Researcher: What surface does this nanobody cover on its target, a SnoaL-like domain-containing protein from Streptosporangiales?

Modeller: It lies across the helices near the target's N-terminus and reaches the neighbouring loops. All structures and binding changes here are computed predictions, not observations.

Researcher: The target sequence is: MATPREIVLAYYDAVDAGDNEALLAMFHPKAVYRRGGYPPIEGADQLRHFYENVRIIAHGSHTVHSAVWQDEHVAARGSFTGVSRDDKDLSAEWADFFVFEDGLIQERTTYFFAPGV

The starting nanobody is: QVQLVESGGGLVQPGGSLRLSCAASGFTISDAIMGWYRQAPGKQRELVARFIDEKRTYYADSVKGRFTISGDNAKNTVYLQMNSLKPEDTAVYYCNANVLSSGYKYYATSYWGQGTQVTVSS

Backbone model:
Amino acid sequence: MATPREIVLAYYDAVDAGDNEALLAMFHPKAVYRRGGYPPIEGADQLRHFYENVRIIAHGSHTVHSAVWQDEHVAARGSFTGVSRDDKDLSAEWADFFVFEDGLIQERTTYFFAPGV
Amino acid sequence: QVQLVESGGGLVQPGGSLRLSCAASGFTISDAIMGWYRQAPGKQRELVARFIDEKRTYYADSVKGRFTISGDNAKNTVYLQMNSLKPEDTAVYYCNANVLSSGYKYYATSYWGQGTQVTVSS
Repeated sequence: MATPREIVLAYYDAVDAGDNEALLAMFHPKAVYRRGGYPPIEGADQLRHFYENVRIIAHGSHTVHSAVWQDEHVAARGSFTGVSRDDKDLSAEWADFFVFEDGLIQERTTYFFAPGV
Repeated sequence: QVQLVESGGGLVQPGGSLRLSCAASGFTISDAIMGWYRQAPGKQRELVARFIDEKRTYYADSVKGRFTISGDNAKNTVYLQMNSLKPEDTAVYYCNANVLSSGYKYYATSYWGQGTQVTVSS
């Protein structure tokens, strides 16, 4: 049976493959995605719009350095390298927190490693 | 080779019932997120229900309480029991599978059936 941790790993693979139908299937239709630089992305229609029309990445690759799972929570961290639709190199170090409901991603919150205070 | 074959559609009066079947081959349904989607003429395809196992199911608000998704691992088949059908339920119903690979590499691959027509009218 697919565990929450396995679904999160498959989610990153689907994102990297550009398979929007597969990645959207892993979200609860009422899910919320929160990340810096955007207002919260709420529900199936906004999530679809984000991945199909708003996301600036032409292609890229997530490397998951670690992922831990307990109950309905998955925390993952890793790196990303890619190319924007405007042919600019992209890279990031990130952490994601996922909350599951009904076996699907109900919440995703992304934090980027960056200088703060 | 992955295949999904839907069956069980048809014409039914309002208030009636139908049971859709999705027979899967080329993968084991317990290794996938299974789902039913529907598309009415002129509308976007919408999610109806998802099935991971007996304890992890999801239903769209428009069908909750009327539709039940279930799986039979021995037959490698997912079902959608549709009760109290309404004209608004008229659509082509598609089985969907997002198959997670086994072993040490995980990825999602999305597969779709050919669709089965459900028509609810007097």

Numbering runs sequentially along each chain, without an antibody scheme. Could R50F, in CDR2, boost binding?

Modeller: No, it is predicted to reduce binding. Arg50 hydrogen-bonds to the backbone of the target's Ala25 and Phe27 and rests against Leu104. Phenylalanine's ring cannot make those bonds, which may be why the variant finds no reliable placement. The start remains the working design.

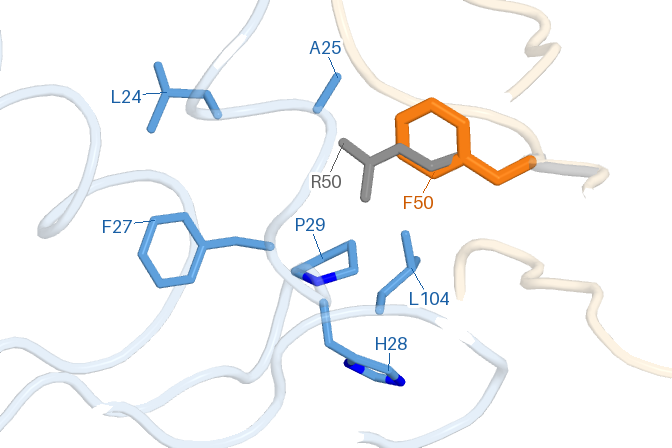
R50F overlaid on the earlier pose near Ala25, Phe27 and Leu104, with the old side chain gray, the new one orange and target residues blue. The close-ups each come from a single predicted structure, whose polar contacts are dashed; the discussion ignores those that don't recur across predictions.

Researcher: Do D31N in CDR1 and T109P in CDR3 together weaken or strengthen the grip?

Modeller: They greatly strengthen the predicted grip, and both enter the working design. Asn31 only grazes the target's Met1, and Pro109 brushes Asp19 and Ala22. Elsewhere, the binder's Trp112 gains a hydrogen bond to the target's Glu21, while Arg50 loses its bond to Phe27. Such light contacts explain little; proline may help by stiffening CDR3, but this pair cannot separate the changes.

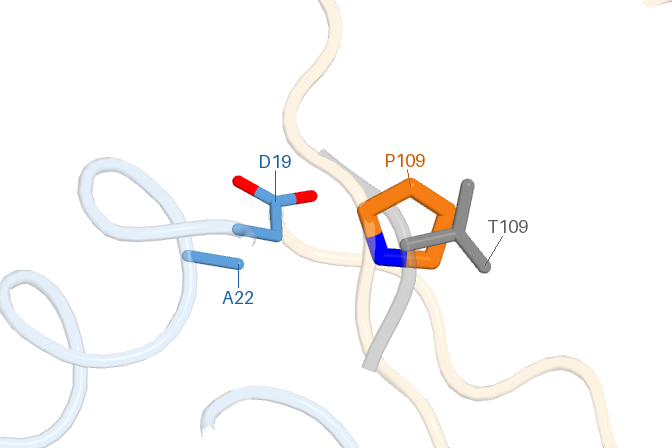
T109P beside the target's Asp19 and Ala22.

Researcher: Rank D53F with L100D against the working design. Which binds more strongly?

Modeller: The working design, by a wide predicted margin. Asp53 in CDR2 has no steady contact, while Leu100 in CDR3 lies against the target's Ala2. The variant has no dependable pose. A charge at that nonpolar contact could be costly, though either change may be responsible.

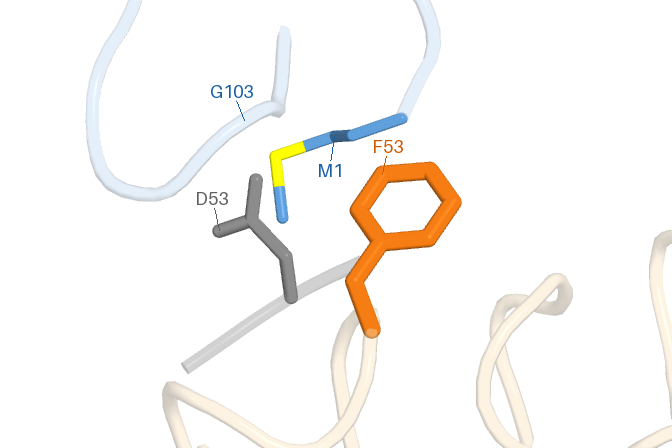
D53F with the target's Met1 and Gly103.

Researcher: Gain, loss or no change from R56L, in CDR2?

Modeller: A large predicted loss, so arginine stays. Arg56 hydrogen-bonds to the backbone of the target's Ala2 and lies along Asp102 and Gly103. Leucine is shorter and uncharged, probably a poor match for this acidic edge, and the complex becomes uncertain.

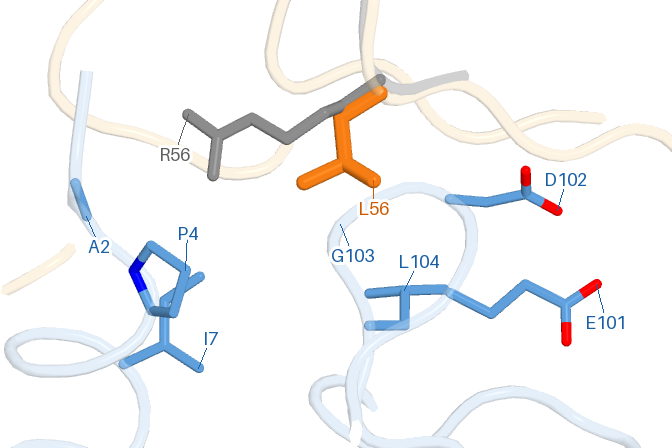
R56L overlaid on the earlier pose near the target's Ala2, Asp102 and Gly103.

Researcher: Claim: D53R with K105M makes a better binder. Agree or disagree?

Modeller: Disagree; it is predicted to bind far worse, and both are dropped. Lys105 in CDR3 sits against the target's Asp13, where methionine would remove a complementary charge. Position 53 also reverses its charge, and without a credible pose neither can be singled out.

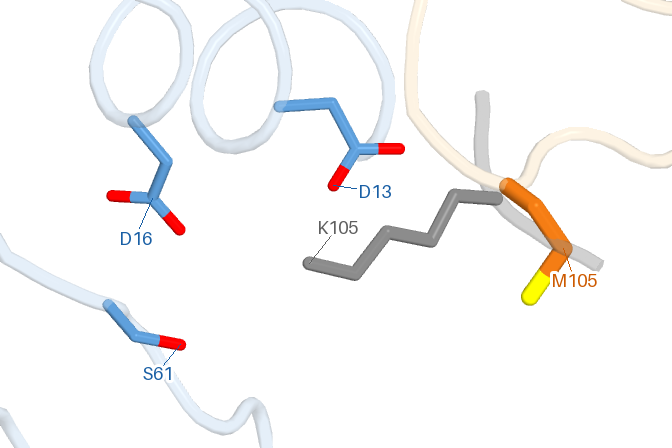
K105M overlaid on the earlier pose near the target's Asp13, Asp16 and Ser61.

Researcher: Could Y58F with Y107I improve affinity?

Modeller: No, predicted affinity falls sharply, so both tyrosines stay. Tyr58 in CDR2 rests on the target's His28 and Pro29. Tyr107 in CDR3 covers Asp13, Ala14, Ala17 and Asp19, hydrogen-bonding to the last. No convincing pose emerges. Isoleucine gives up both ring and hydroxyl, making it the likelier cause, though it is not isolated.

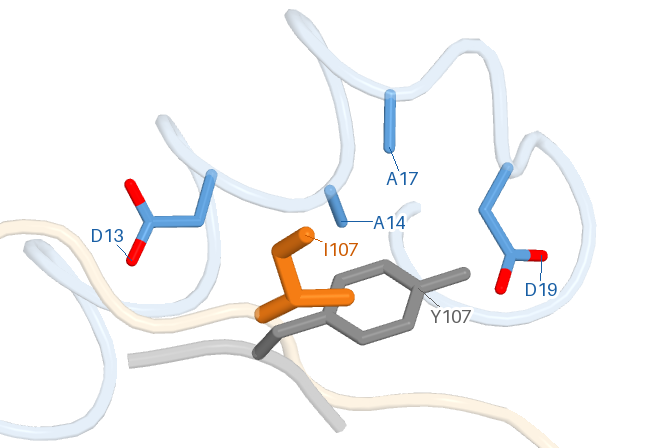
Y107I with the target's Asp13, Ala14, Ala17 and Asp19.

Researcher: Does R56W loosen or tighten the hold?

Modeller: It loosens the modelled hold considerably and is set aside. Tryptophan offers bulk where arginine meets the target's Ala2, Asp102 and Gly103, yet the binder has no settled position. Arginine's charge and flexible reach seem to matter more than size.

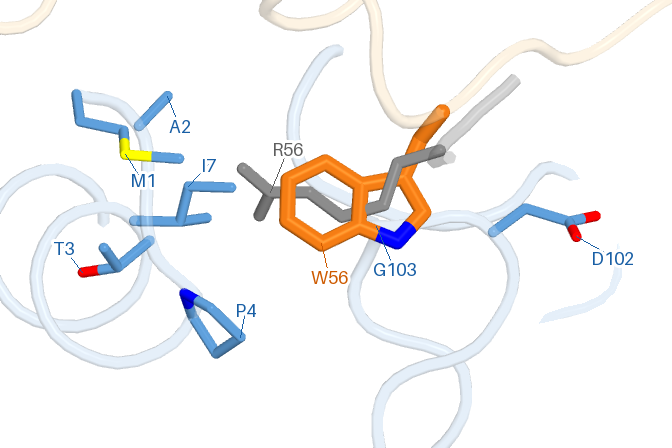
R56W with the target's Ala2, Pro4, Asp102 and Gly103.

Researcher: Which ranks higher, I52R in CDR2 or the working design?

Modeller: The working design is predicted to bind much more strongly. Ile52 presses against the target's Gly103. A long, charged arginine is probably hard to accommodate so close to the backbone, and it yields no trustworthy pose.

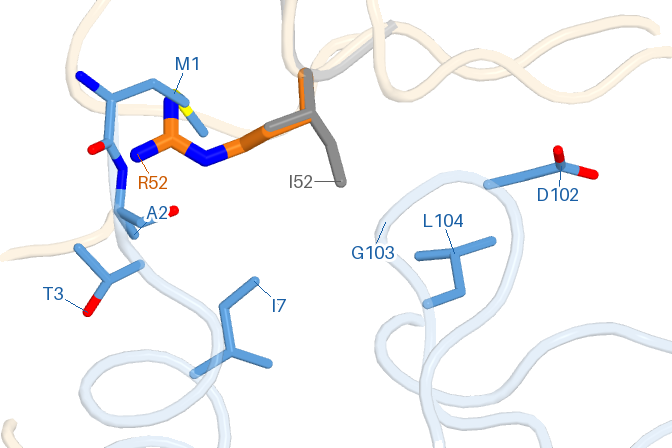
I52R overlaid on the earlier pose near the target's Ile7, Gly103 and Leu104.

Researcher: I52L with L100F: gain, loss or no change?

Modeller: A predicted gain, and both join the working design. Leu52 keeps the contact with the target's Gly103, while Phe100 reaches beyond Ala2 to Ile7 and Ala10. The binder's Ile33 and Asn98 also settle against the target's Met26. Fuller nonpolar packing plausibly helps, but the credit belongs to the pair.

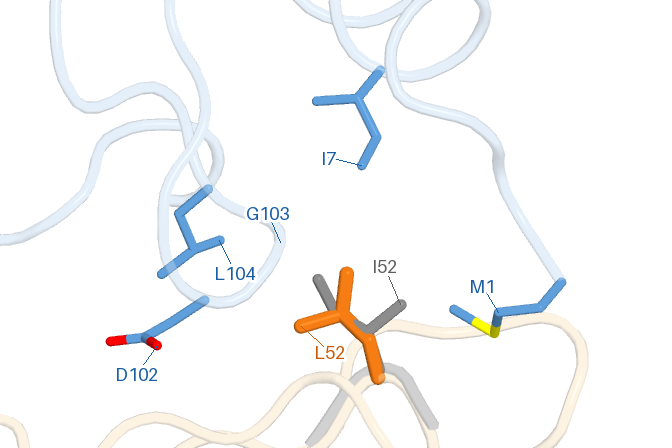
I52L with the target's Ile7, Gly103 and Leu104.

Researcher: Suppose I claim that A108V, in CDR3, improves binding. Do you agree?

Modeller: I disagree; predicted binding is far worse, so alanine stays. Ala108 only skims the target's Ala22 and Met26, yet valine leaves no reliable pose. There may be little room here, or a branched side chain may disturb the loop.

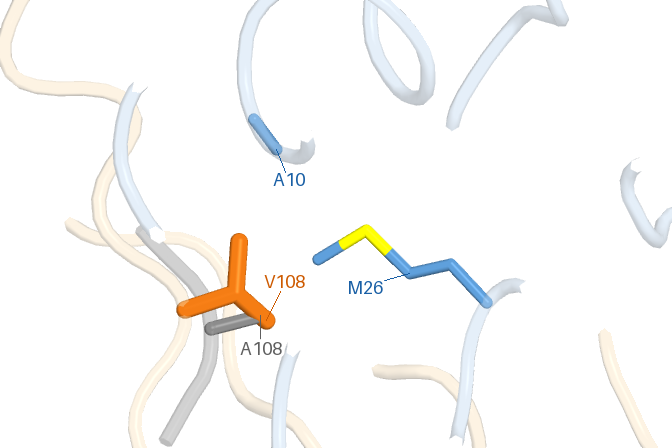
A108V with the target's Ala10 and Met26.

Researcher: Could Y58F with Y106P boost binding?

Modeller: No, predicted binding stays about level, and the working design stands. Phe58 keeps the target's His28 and Pro29 and adds Leu104, so the hydroxyl looks dispensable. In CDR3, Pro106 gives up tyrosine's packing on the target's Leu9 and Ala10 and its backbone hydrogen bond to Asp13. New contacts may compensate, including a hydrogen bond from the binder's Lys105 to the target's Ser61.

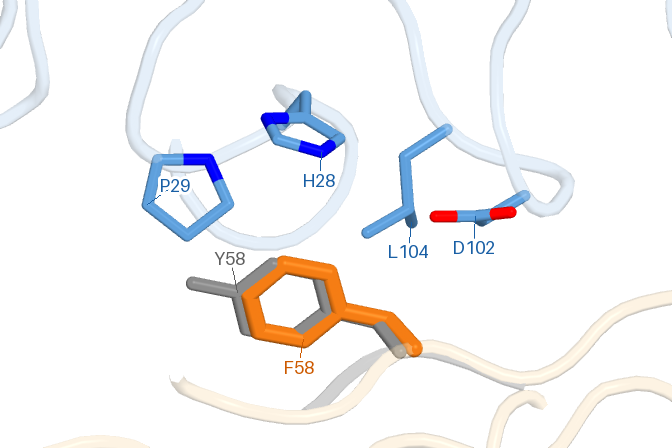
Y58F with the target's His28, Pro29 and Leu104.

Researcher: Do R50E and Y58E together weaken or strengthen the grip?

Modeller: They severely weaken the predicted grip, and neither is kept. Glutamate cannot replace Arg50's hydrogen bond to the target's Ala25 backbone or Tyr58's ring against His28 and Pro29. The pose becomes uncertain, perhaps also because both acids would lie near the target's Glu101 and Asp102.

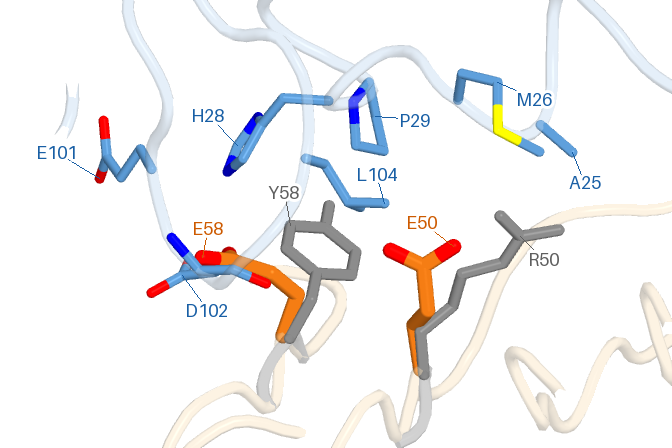
Y58E and R50E overlaid on the earlier pose near the target's Ala25, His28, Pro29 and Asp102.

Researcher: Rank F100I with S110A, both in CDR3, against the working design.

Modeller: They look equivalent in the predictions, so the working design stays. Ile100 retains the target's Ala2 and Ala10 and trades Ile7 for Glu6. Ala110 loses serine's contact with the target's Glu21, and the binder's Trp112 loses its bond there, while Arg50 regains its bond to the target's Phe27. Position 100 seems not to require a ring.

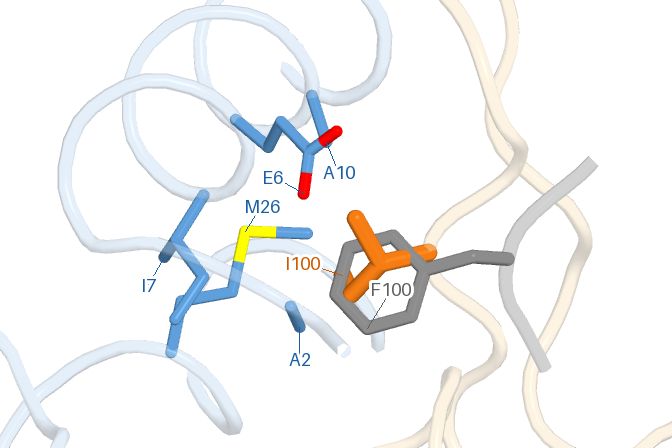
F100I with the target's Ala2, Glu6, Ile7 and Ala10.

Researcher: Gain, loss or no change from A32V in CDR1 with R50A?

Modeller: A predicted loss, and both are dropped. Val32 loses alanine's faint contact with the target's Met1. Ala50 merely grazes Leu104, giving up the hydrogen bond and packing at Ala25. That fits the other replacements of Arg50, although valine may contribute.

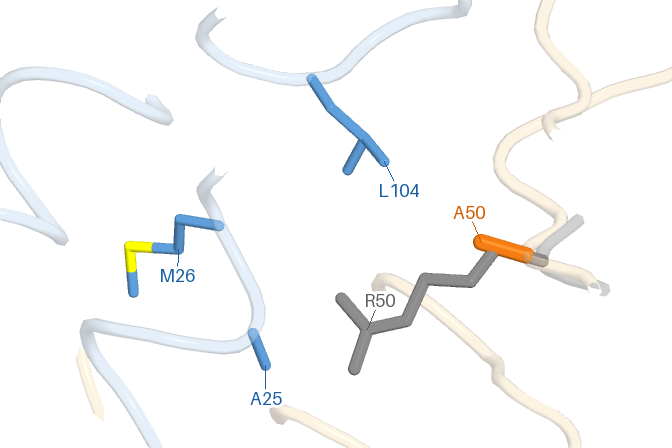
R50A with the target's Ala25, Met26 and Leu104.

Researcher: Claim: Y106E with A108L beats the working design. Agree or disagree?

Modeller: Disagree; it is expected to bind far worse, with no dependable pose. Glutamate replaces a ring lying on the target's Leu9 and Ala10 and brings negative charge near Asp13. Leucine enlarges position 108, where valine already fares poorly. Either could suffice, and neither is kept.

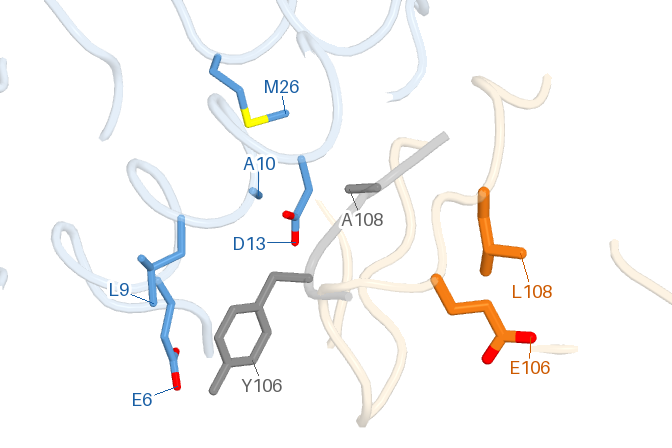
Y106E and A108L overlaid on the earlier pose near the target's Leu9, Ala10, Asp13 and Met26.

Researcher: Could P109T, restoring the starting residue, raise affinity?

Modeller: No, predicted affinity drops steeply, so proline stays. Pro109 hardly meets the target's Asp19 and Ala22, yet reverting it alone leaves the complex uncertain. This isolates its importance in the working design, and suggests that it acts by shaping CDR3.

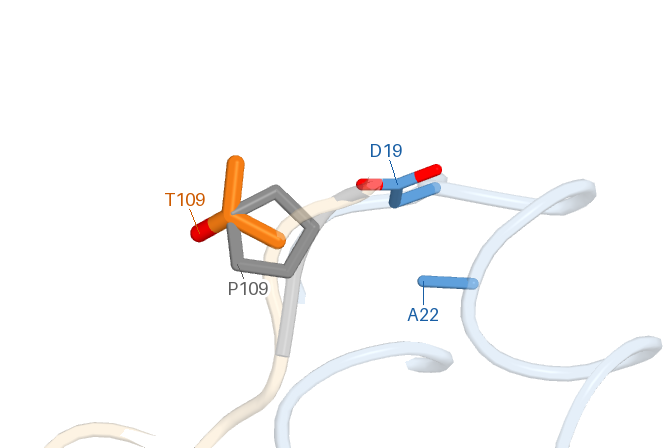
P109T beside the target's Asp19 and Ala22.

Researcher: Does R56G with N98S loosen or tighten the hold?

Modeller: It greatly loosens the computed hold, and both are discarded. Glycine removes the side chain that meets the target's Ala2, Asp102 and Gly103, while serine shortens the CDR3 residue resting on Met26. No credible pose remains. Losing Arg56 could account for that, but serine's share is unknown.

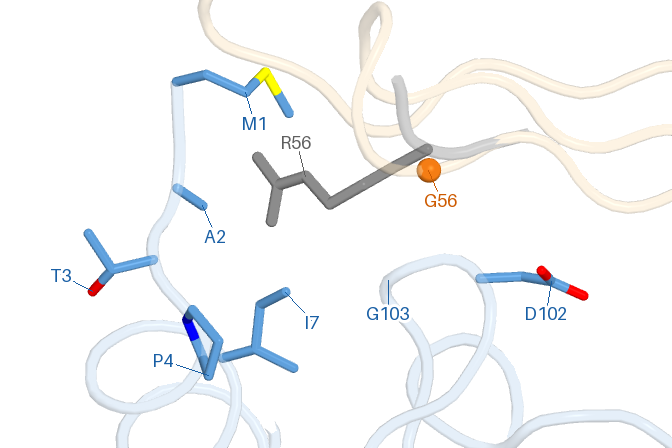
R56G overlaid on the earlier pose near the target's Ala2, Asp102 and Gly103.

Researcher: Which binds more strongly, L52T or the working design?

Modeller: The variant is predicted to be stronger and becomes the working design. Thr52 keeps the target's Gly103, adds Ile7 and forms a backbone-to-backbone hydrogen bond with Ala2. The binder's Ala32 pairs similarly with the target's Met1, although Arg56 loses its bond to Ala2. The smaller side chain probably lets the target's N-terminus draw close enough for backbone pairing.

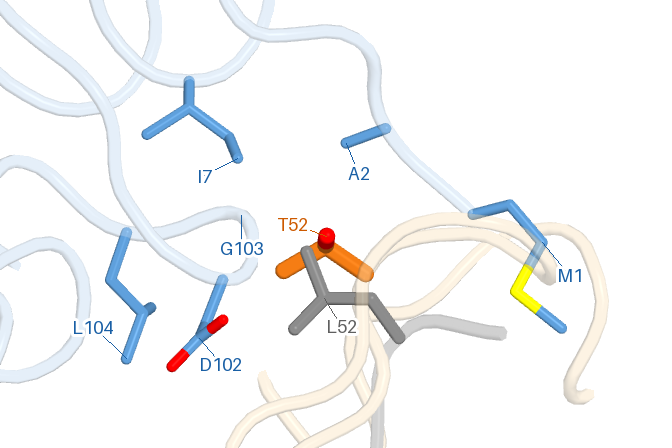
L52T with the target's Met1, Ala2, Ile7 and Gly103.

Researcher: Y107R with S110F: gain, loss or no change?

Modeller: A predicted loss, so neither is kept. Arg107 forms a salt bridge with the target's Asp13 but abandons Ala14, Ala17 and Asp19. Phe110 spreads from Glu21 onto Ala22 and Ala25, while the binder's Ala32 loses its bond to the target's Met1. The new contacts may not make up for tyrosine's broad coverage, though the two changes are not separated.

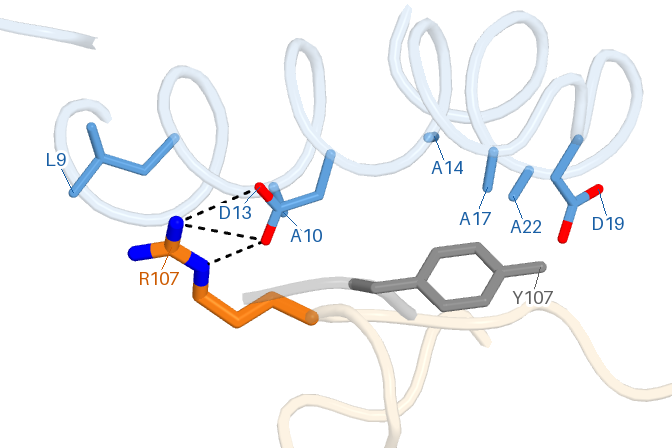
Y107R with the target's Asp13, Ala14, Ala17 and Asp19.

Researcher: Which design is best overall?

Modeller: The one carrying D31N, I52T, L100F and T109P, predicted to bind far better than the start, with a confidently modelled interface.

Its sequence is: QVQLVESGGGLVQPGGSLRLSCAASGFTISNAIMGWYRQAPGKQRELVARFTDEKRTYYADSVKGRFTISGDNAKNTVYLQMNSLKPEDTAVYYCNANVFSSGYKYYAPSYWGQGTQVTVSS

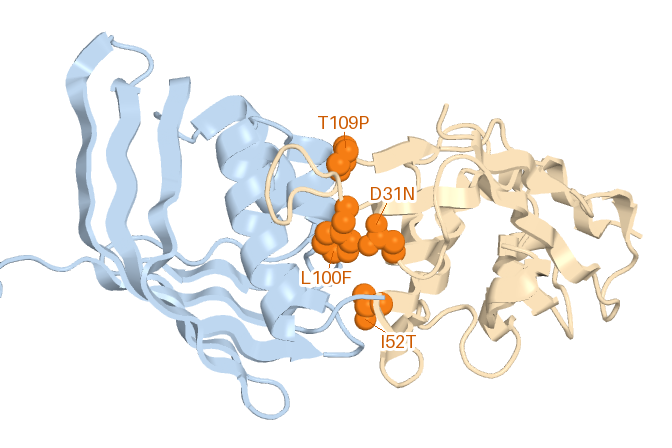
The whole final complex, with the target pale blue, the binder pale orange and side chains that differ from the start as orange spheres.

Researcher: What does this target want from a binder?

Modeller: The predictions favor a compact residue at binder position 52, with threonine the best tried, and backbone pairing with the target's Met1 and Ala2. They favor Arg50 for bonding to the target's Ala25 backbone, and Arg56, which in the final design forms a salt bridge with the target's Glu72. An aromatic ring at 58 suits the target's His28 and Pro29.

In CDR3, they favor a hydrophobic residue at 100, Tyr107 across the target's surface from Asp13 to Asp19, a small alanine at 108 and proline at 109. They disfavor replacing either arginine, putting arginine at 52 or enlarging 108. Acidic residues at 50, 58, 100 and 106 also look worth avoiding, although that evidence comes only from paired changes.